# Redesigning an antibody Fv against the HemD surface: a trial-by-trial walkthrough

The surface in question is mostly helical, with a few loop residues at its edges, and it mixes greasy patches with a strongly basic stretch. It belongs to uroporphyrinogen-III synthase (HemD) from Prolixibacteraceae, an enzyme of tetrapyrrole biosynthesis. The binder is an antibody Fv, with heavy chain HC and light chain LC. All structures here are models, and every change in binding is a computed estimate from predicted interfaces, not a measurement.

Target sequence: MKHPVFFIGEELSDKTRQWLHRQQIQYIEQPLNKIEELASRAFDGYLFFSPKGISRFKSSGNFPHPLSLVFANENSTARAAWSQFTNKVHTSPDSEELSFVQYAIYRWMKENSYVGEHI

Starting Fv, the first parent sequence: VH: EVQLVESGGGLIQPGGSLRLSCAASGLLSSLAIMSWVRQAPGKGLEWVSVILGLDNTGYADSVKGRFTISRDNSKNTLYLQMNSLRAEDTAVYYCARPSGRRASWGQGTLVTVSS VL: DIQMTQSPSSLSASVGDRVTITCQASQDIDDDLNWYQQKPGKAPKLLIYDRSNLYTGVPSRFSGSGSGTDFTFTISSLQPEDIATYYCQQDKSMTNTFGQGTRLEIK

Predicted structure:
């Protein structure tokens, strides 16, 4: 089974990084990586934590891959994503950092349980 | 297609413990979402617990602190450890791969909590 | 947890009738609402996922609609084999809660 790679639009706490590592989830955090490296790469899912984080991601013409999922930690982030991207936006019911990351993984798994079935 | 078979149900007195098992046919991803759903006799379906990965778990308020969901990916098996059992825990317990096009359910295992 | 309130609790209708069951969520769940059919002694069977998508092999007389907090399940022309209990379920969150069920009987 393919392991997804996620874009994380914020610097994570150690607790959240440890959880992701234990699940063997691959990800890149925006504050720790150059914008050019992010723009040249397609991620399976994109996690945004604020409208400002979305603006930061877009600052050099970056857009999420059209077939990938976009996740927002709360409604204000979701409205910003909806206004700027064509992707379906999935909003977490809980904005706490670890809960949001776990929601995004849950949602990605839910949506991608369908991908291999069409062939 | 993943098939699920529950086991470990039985008769237990209040305050007792049981561990339910759910064997899956076929390989499950370490990220697979698995859940336990129960149905008391003559009642509706009640979500009990869910696991994503190895330790991202959720529990219904009615079982929180008493039940523990876990999985062993090397054995392709999901578990529900049930402690401090009460009469209201009497139900058929289903393991399920929840929601979406690949939703699948086991046949259920009966847990009866009675003195 | 997101609570699901289903109505009615039971329903009696004639073959050929249009049947409607409703489900209300305690908070906005977008279109993350599934409908299950359960016959006595059997595990539940998925009929509709993500509000309105028919699961493979499900007859077209079954449909779902709604959004946000208010959802509707419809059988356009009731058949004898549709006697069952029907459940809505939200999967917006990992805590995939169910409505209390609607028992459907033929008059």
């Amino acid at each position: 089974m393919k392991h997804p790679v996620f874009f994380i639009g914020e610097e994570l706490s150690d607790k959240t990084r440890q959880w992701l590592h234990r699940q063997q989830i691959q990800y890149i955090e925006q504050p720790l990586n150059k914008i050019e490296e992010l723009a040249s790469r397609a991620f399976d899912g994109y996690l945004f934590f604020s409208p400002k984080g979305i603006s930061r991601f877009k600052s050099s013409g970056n857009f999420p891959h059209p077939l990938s999922l976009v996740f927002a930690n709360e409604n204000s982030t979701a409205r910003a994503a909806w206004s700027q991207f064509t992707n379906k936006v999935h909003t977490s019911p809980d904005s706490e950092e670890l809960s949001f990351v776990q929601y995004a993984i849950y949602r990605w798994m839910k949506e991608n349980s369908y991908v291999g079935e069409h062939i | 297609e993943v098939q699920l078979v529950e086991s470990g149900g039985g008769l237990i007195q209040p305050g007792g413990s049981l561990r339910l098992s759910c064997a899956a046919s076929g390989l499950l991803s370490s990220l697979a979402i698995m859940s336990w759903v129960r149905q008391a006799p003559g009642k509706g379906l009640e979500w009990v617990s869910v696991i994503l990965g190895l330790d991202n778990t959720g529990y219904a308020d009615s079982v929180k602190g008493r039940f523990t969901i876990s999985r062993d990916n090397s054995k392709n098996t999901l578990y529900l450890q049930m402690n401090s059992l009460r009469a209201e825990d009497t139900a058929v317990y289903y393991c399920a791969r929840p929601s979406g096009r690949r939703a699948s359910w086991g046949q259920g295992t009966l847990v009866t909590v009675s003195s | 947890d997101i609570q699901m309130t289903q109505s009615p609790s039971s329903l009696s209708a004639s073959v050929g009738d249009r049947v409607t069951i409703t489900c209300q969520a305690s908070q906005d769940i977008d279109d993350d609402l599934n409908w299950y059919q359960q016959k006595p002694g059997k595990a539940p069977k998925l009929l509709i996922y993500d509000r309105s998508n028919l699961y493979t092999g499900v007859p077209s007389r079954f449909s779902g609609s709604g959004s946000g907090t208010d959802f509707t399940f419809t059988i356009s022309s009731l058949q004898p084999e549709d006697i069952a209990t029907y459940y809505c379920q939200q999967d917006k969150s990992m805590t995939n809660t169910f409505g209390q069920g609607t028992r459907l009987e033929i008059k």

Numbering runs sequentially along each chain, not by an antibody scheme. In the starting model, HC covered target residues W19, R22, Q23, I25, I105, Y106 and M109, and its CDR-H3 reached Y114 and E117. LC sat over the basic side, facing K88, R107 and K110, and also met T91 and Y106. Each variant below was compared with the parent sequence of that moment.

## 1. HC L52->Y, LC D31->F, LC D32->R

HC L52, in CDR-H2, packed against target I105 and Y106. In CDR-L1, LC D31 formed a salt bridge with K88, and LC D32 formed salt bridges with R107 and K110.

This variant ranked far lower than the parent sequence, which was kept. The model gave no reliable placement for the new side chains, so their contacts can't be read. One plausible problem is charge: D32->R put a positive side chain where the target is already positive. The three substitutions were not separated.

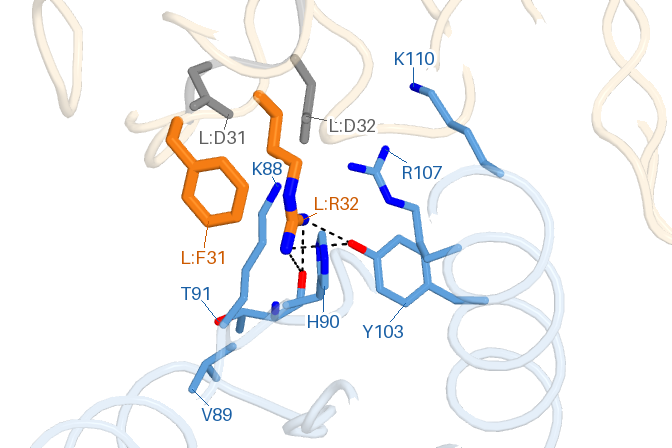
LC D32->R and D31->F near target K88, R107 and K110, with the old side chains in gray, the new ones in orange and the target's residues in blue. Here and below, any dashes link polar atoms that lie close in one sampled model; the text follows the consensus of the predictions, so the two can differ.

## 2. HC G53->T, HC R101->N, LC K92->W

HC G53, in CDR-H2, only grazed target Q23. HC R101, in CDR-H3, packed on Y114. LC K92, in CDR-L3, used its side chain to hydrogen-bond the backbone of T91.

Predicted binding was greatly reduced, and the parent sequence stayed in place. T53 gained a hydrogen bond to the Q23 backbone and packed on M109, while W92 lay against P93 and Y103. N101 kept only a slight contact with Y114. The whole pose shifted, and HC D55 lost its hydrogen bond to Q23. New local contacts evidently did not compensate, but the model doesn't show which substitution did the harm.

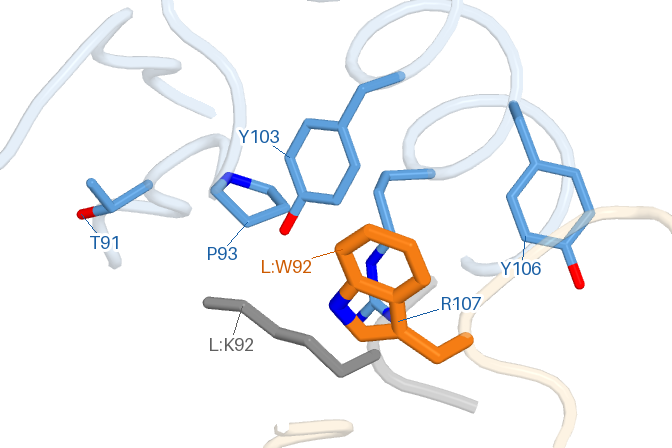
LC K92->W near target T91, P93 and Y103.

## 3. HC D55->M, LC D50->I, LC D91->Y

All three old residues were acids. HC D55 (CDR-H2) formed a salt bridge with target R22 and hydrogen bonds with W19 and Q23. LC D50 (CDR-L2) and LC D91 (CDR-L3) both formed salt bridges with K110, and the backbone of D91 also hydrogen-bonded Y106.

The calculation strongly disfavored the variant, so the parent sequence was unchanged. M55 still packed on R22, I50 moved against E111, and Y91 packed on K110 with a backbone hydrogen bond to it. The pose shifted as well. The likely reason is the loss of negative charge opposite R22 and K110, though the trial can't say which acid mattered most.

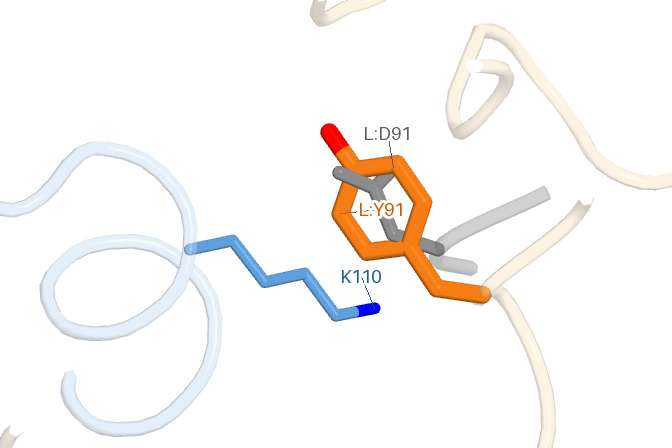
LC D91->Y near target K110, with the old binder laid onto the new pose.

## 4. HC S29->Q, HC D55->E, HC R101->W

HC S29, in CDR-H1, packed on target M1. HC D55 had the R22 salt bridge and the hydrogen bonds to W19 and Q23 described above, and HC R101 packed on Y114.

Predicted affinity was essentially unchanged, and the parent sequence was retained. Q29 still packed on M1. E55 kept the salt bridge with R22 but lost both hydrogen bonds, and W101 had no lasting contact with the target. Glutamate carries the same charge as aspartate, which may be why this exchange at position 55 was tolerated.

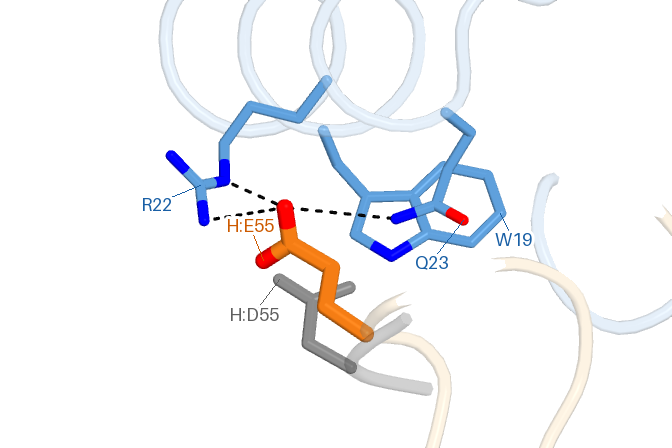
HC D55->E near target W19, R22 and Q23.

## 5. HC G100->K, LC D91->S, LC N96->L

HC G100, in CDR-H3, lightly touched target Y114. LC D91 bridged to K110 and hydrogen-bonded Y106 through its backbone. LC N96, also in CDR-L3, hydrogen-bonded Y106.

The variant was predicted to bind worse, and the parent sequence carried on. K100 gained a salt bridge with E111. S91 kept the backbone hydrogen bond to Y106 and some packing on K110, but had no charge to offer that lysine. L96 lost its hydrogen bond to Y106. The lost polar contacts probably outweighed the new salt bridge, with the blame shared between positions 91 and 96.

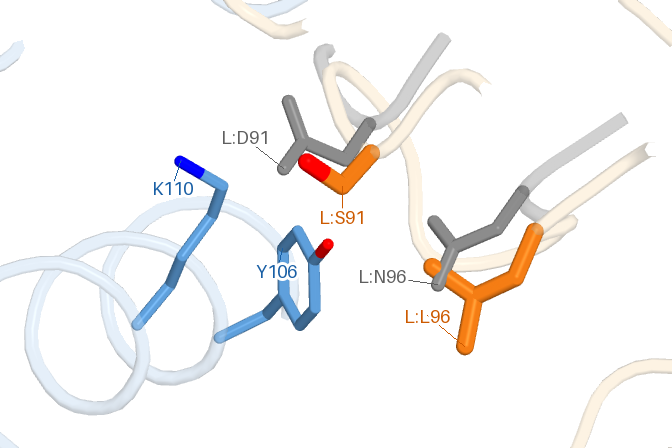
LC D91->S and N96->L near target Y106 and K110.

## 6. HC L31->K, LC Y49->R, LC K92->F

HC L31, in CDR-H1, packed on target I25 and M109. LC Y49, a framework residue, had no lasting contact, and LC K92 held the T91 backbone.

Here too predicted affinity was lower, and the parent sequence remained. K31 still packed on M109 but left I25. R49 made no lasting contact, and F92 gave up the hydrogen bond to T91 for packing on P93. A charged lysine is probably a poor match for the greasy I25 and M109, although F92 may also have contributed.

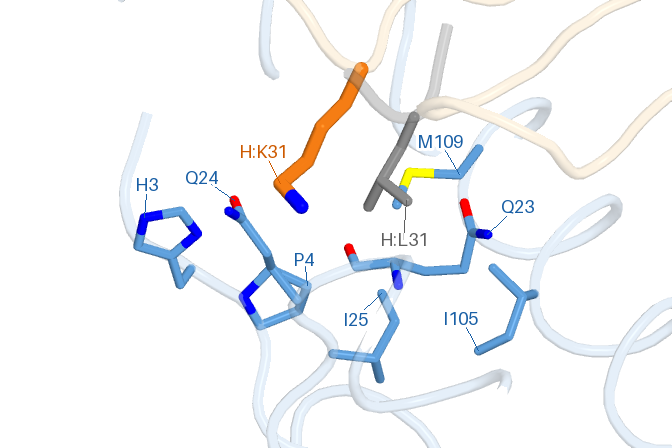
HC L31->K near target H3, P4, I25 and M109.

## 7. HC L31->Y, HC A32->T, HC P98->L

HC L31 was again the residue packed on target I25 and M109. Its neighbor HC A32 just brushed M109, and HC P98, in CDR-H3, had no lasting contact.

This variant ranked higher and became the new parent sequence, with all three substitutions carried forward. Y31 hydrogen-bonded H3 and the backbone of Q24, and packed on P4, W108 and M109. T32 packed on V115, while L98 still had no lasting contact. The pose shifted too. Tyrosine's ability to pack and hydrogen-bond at once probably suited this mixed patch, but the gain belongs to the set.

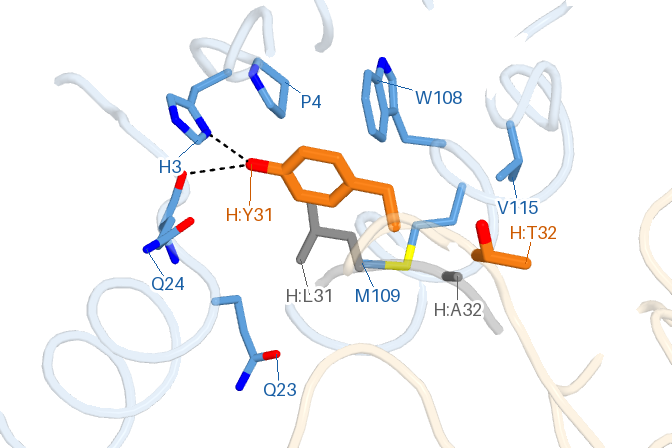
HC L31->Y and A32->T near target H3, P4, Q24, M109 and V115.

## 8. HC Y31->F, HC T32->D, HC R102->A

HC Y31 and HC T32 had the contacts just described. HC R102, in CDR-H3, sat loosely near target S113, Y114 and E117.

Predicted binding fell sharply, so the parent sequence held. F31 packed on I25 and M109, without tyrosine's hydrogen bonds to H3 and the Q24 backbone. D32 had no lasting contact, and A102 only skimmed E117. Phenylalanine lacks the hydroxyl needed for those hydrogen bonds, which may explain part of the drop. The other two substitutions could also have contributed.

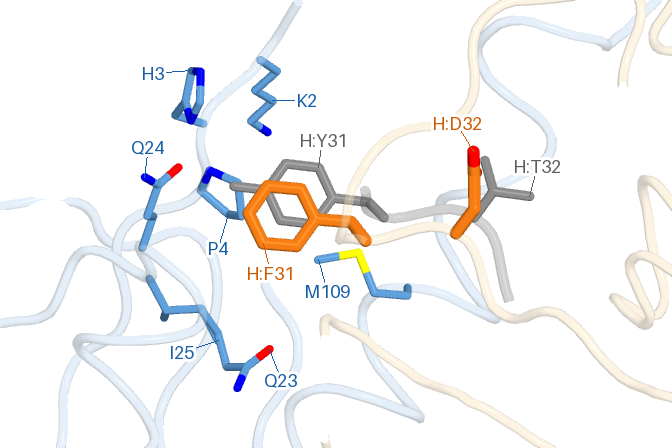
HC Y31->F and T32->D near target H3, Q24, I25 and M109.

## 9. HC N56->F

HC N56, in CDR-H2, packed on target W19 and Q102. This was a single substitution, so its effect could be read directly.

The calculation favored it, and F56 entered the parent sequence. F56 packed on the same two residues. Elsewhere, HC L54 gained packing on Q24, while HC Y31 lost its hydrogen bond to the Q24 backbone and its packing on W108. The larger aromatic ring probably covered W19 better than asparagine had.

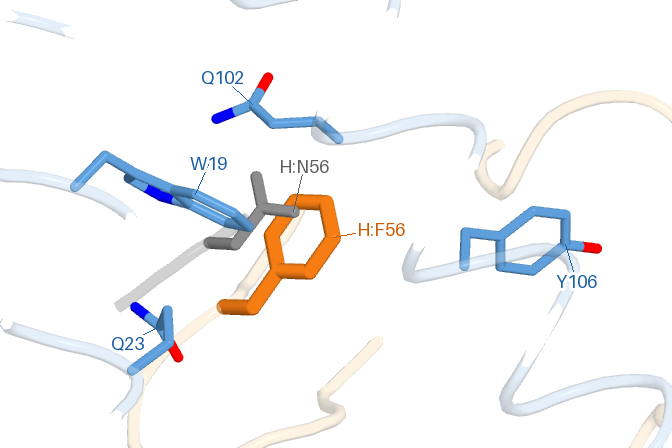
HC N56->F near target W19 and Q102.

## 10. HC S30->M, HC G53->L, HC L54->V

HC S30, in CDR-H1, lightly touched target M109. HC G53 lightly touched Q23 and M109. HC L54 packed on Q23 and Q24 and hydrogen-bonded Q23 through its backbone.

Predicted affinity was higher, and all three substitutions joined the parent sequence. M30 packed on Q24, and L53 packed on W19, Q23, I25, I105 and M109. V54 kept every contact of the old leucine, and the backbone of F56 gained a hydrogen bond to Q23. L53 showed the clearest new contacts, and a greasy side chain probably fits among I25, I105 and M109. Still, the three were never tested apart.

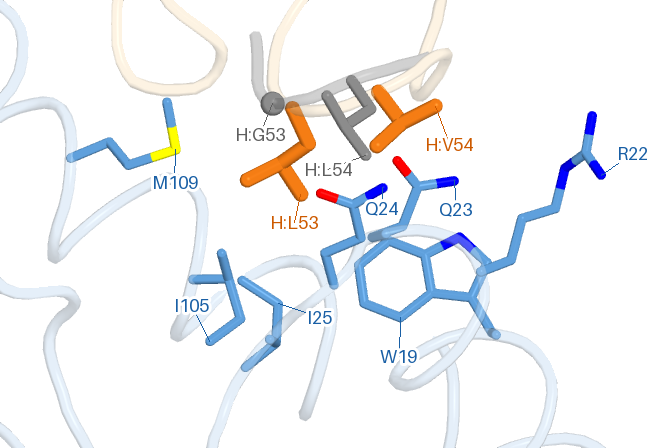
HC G53->L and L54->V near target W19, Q23, Q24, I25, I105 and M109.

## 11. HC S29->E, HC L52->I, HC D55->M

HC S29 now lightly touched target G116, and HC L52 packed on Y106 and M109. HC D55 formed a salt bridge with R22 and hydrogen-bonded Q23 through both side chain and backbone.

The variant ranked lower, leaving the parent sequence as it was. E29 packed on M1, and I52 kept both of its partners. M55 retained only the backbone hydrogen bond to Q23. Losing the charge opposite R22 is the likeliest cause, in line with the earlier variant that carried M55, though neither trial isolated it.

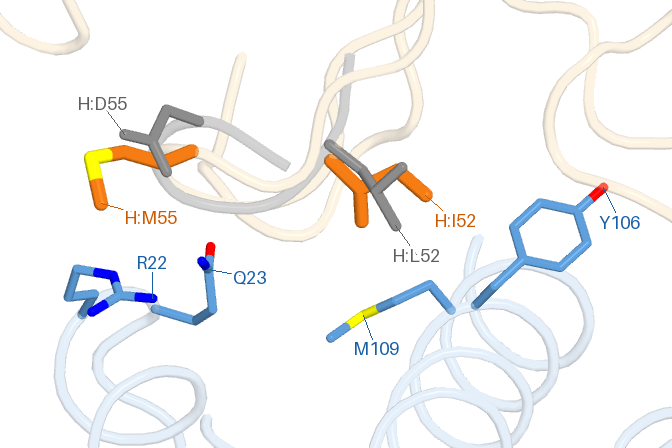
HC L52->I and D55->M near target R22, Q23, Y106 and M109.

## 12. HC F56->Y, LC K92->Y, LC M94->L

HC F56 packed on target W19 and Q102, with a backbone hydrogen bond to Q23. LC K92 hydrogen-bonded the T91 backbone and packed on P93. LC M94, in CDR-L3, packed on Y106.

Predicted binding was about level, so the parent sequence did not change. Y56 kept the old contacts, added packing on Y106 and hydrogen-bonded the Q102 backbone. Y92 kept P93 but lost the T91 hydrogen bond, and L94 still packed on Y106. HC L53 also lost its packing on I105. Gains and losses may simply have offset each other.

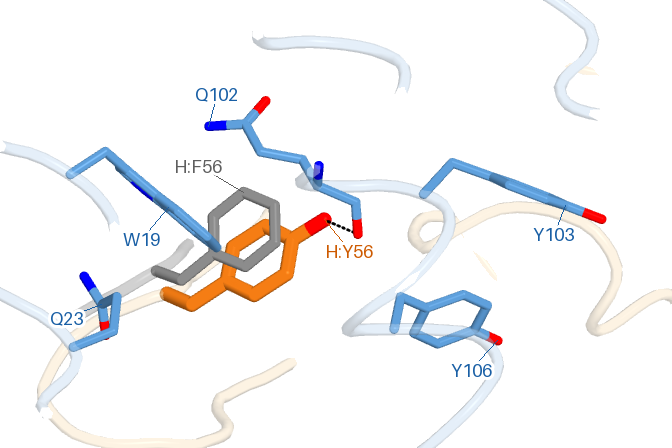
HC F56->Y near target W19, Q23, Q102 and Y106.

## 13. HC S29->N

HC S29, at the edge of the interface in CDR-H1, made only light contact with target G116. Nothing else was altered.

The calculation found no meaningful difference, and the parent sequence was kept. N29 packed on M1 instead. One small polar residue replaced another, and the added contact seems to have been worth little at this edge.

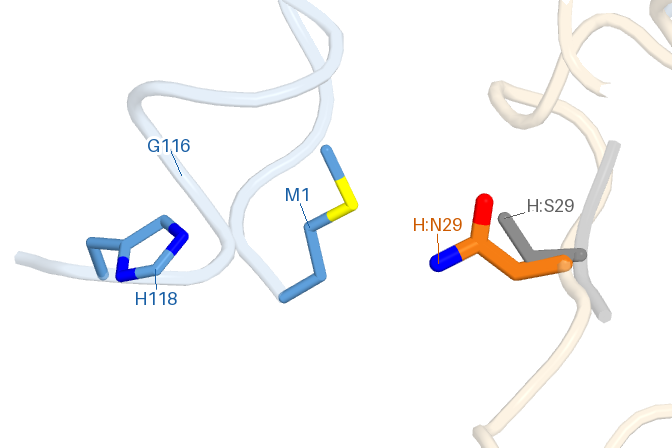
HC S29->N near target M1 and G116.

## 14. HC L52->T, LC D91->V, LC K92->I

HC L52 packed on target Y106 and M109. LC D91 formed a salt bridge with K110, and its backbone hydrogen-bonded Y106 and K110. LC K92 held the T91 backbone and packed on P93.

Predicted affinity was far lower, and the parent sequence stood. No trustworthy placement emerged for the new residues, so the contacts can't explain the result. Removing the negative charge at LC 91 is a reasonable suspect, but all three substitutions remain possible causes.

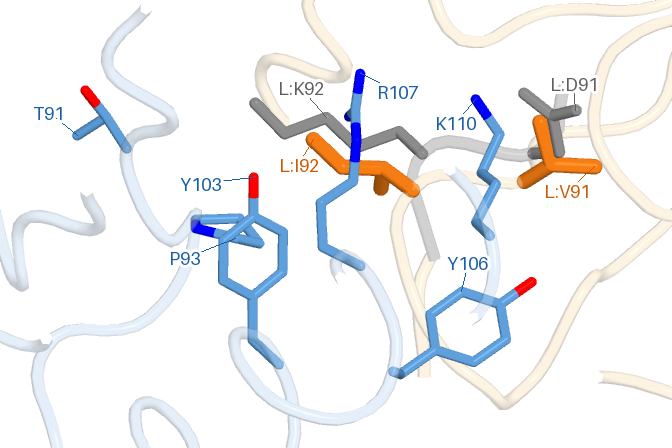
LC K92->I and D91->V near target T91, P93, Y106 and K110.

## 15. HC L27->Q, HC S99->E, LC D32->W

HC L27, in CDR-H1, packed on target I119. HC S99, in CDR-H3, lightly touched K110. LC D32 formed salt bridges with R107 and K110.

The variant ranked about equal to the parent sequence, which was not replaced. Q27 had no lasting contact, and E99 packed on S113. W32 packed on K88, H90, R107 and E111. Tryptophan's broad surface may have made up for the lost salt bridges.

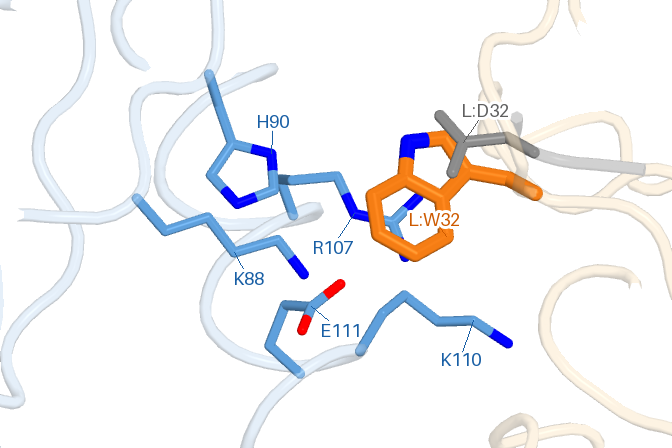
LC D32->W near target K88, H90, R107, K110 and E111.

## 16. HC S29->N, LC D50->P, LC D91->E

HC S29 lightly touched target G116, and LC D50 by now only lightly touched K110. LC D91 had its salt bridge with K110 and its backbone hydrogen bonds to Y106 and K110.

Predicted binding was unchanged overall, and so was the parent sequence. N29 packed on M1 again, and P50 had no lasting contact. E91 kept the salt bridge and the backbone hydrogen bond to Y106, but not the one to K110. Preserving the negative charge probably made this exchange tolerable.

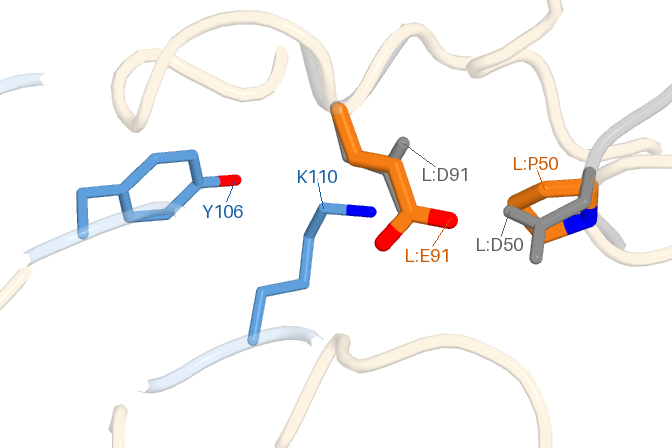
LC D91->E and D50->P near target Y106 and K110.

## The best design, and what this surface wants

The overall best was the parent sequence established by the HC S30->M, G53->L, L54->V variant. It also carried HC Y31, T32, F56 and L98, and it ranked far higher than the starting Fv.

Final Fv sequence: VH: EVQLVESGGGLIQPGGSLRLSCAASGLLSMYTIMSWVRQAPGKGLEWVSVILLVDFTGYADSVKGRFTISRDNSKNTLYLQMNSLRAEDTAVYYCARLSGRRASWGQGTLVTVSS VL: DIQMTQSPSSLSASVGDRVTITCQASQDIDDDLNWYQQKPGKAPKLLIYDRSNLYTGVPSRFSGSGSGTDFTFTISSLQPEDIATYYCQQDKSMTNTFGQGTRLEIK

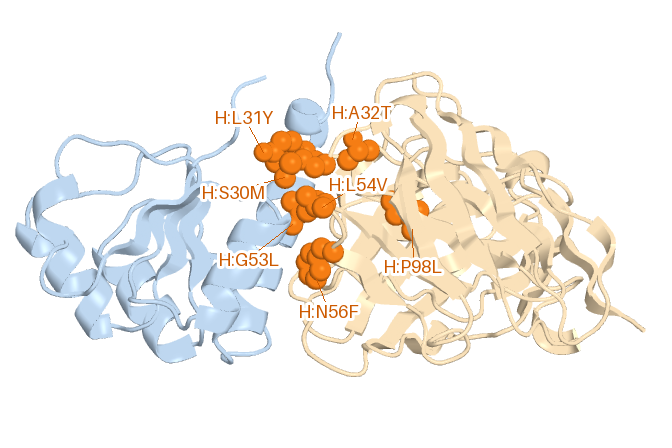
The whole final complex, with the target in pale blue, the binder in pale orange and the side chains that differ from the start as orange spheres.

The predictions favor a greasy, partly aromatic heavy-chain surface flanked by well-placed acids. At HC 56, an aromatic residue over target W19 and Q102 has the cleanest support, because N56->F was tested alone; tyrosine also appeared acceptable. At HC 53, leucine suits the pocket of W19, I25, I105 and M109, though its gain came as part of a set. At HC 31, tyrosine is the best supported choice, since it both packs and hydrogen-bonds near H3. Lysine and phenylalanine there appeared only in variants that ranked lower.

Acids matter opposite the target's basic residues. HC 55 should stay negative to face R22: glutamate was tolerated, while both variants with methionine ranked lower. LC 91 should stay negative to face K110: glutamate was again tolerated, while serine, tyrosine and valine all appeared in variants that ranked lower. None of those losses was isolated.

Other positions look more forgiving. HC 29 accepted asparagine on its own, and LC 50 tolerated proline within a neutral set. LC 32 tolerated tryptophan, whereas arginine there was part of a heavily disfavored variant, so added positive charge facing R107 and K110 is best avoided. LC 92 remains unclear, because tyrosine sat in a neutral set while tryptophan, phenylalanine and isoleucine sat in poorer ones.

The broader lesson is to fill the greasy patch, keep negative charge opposite R22 and K110, and not to assume that a new contact will pay for a lost one.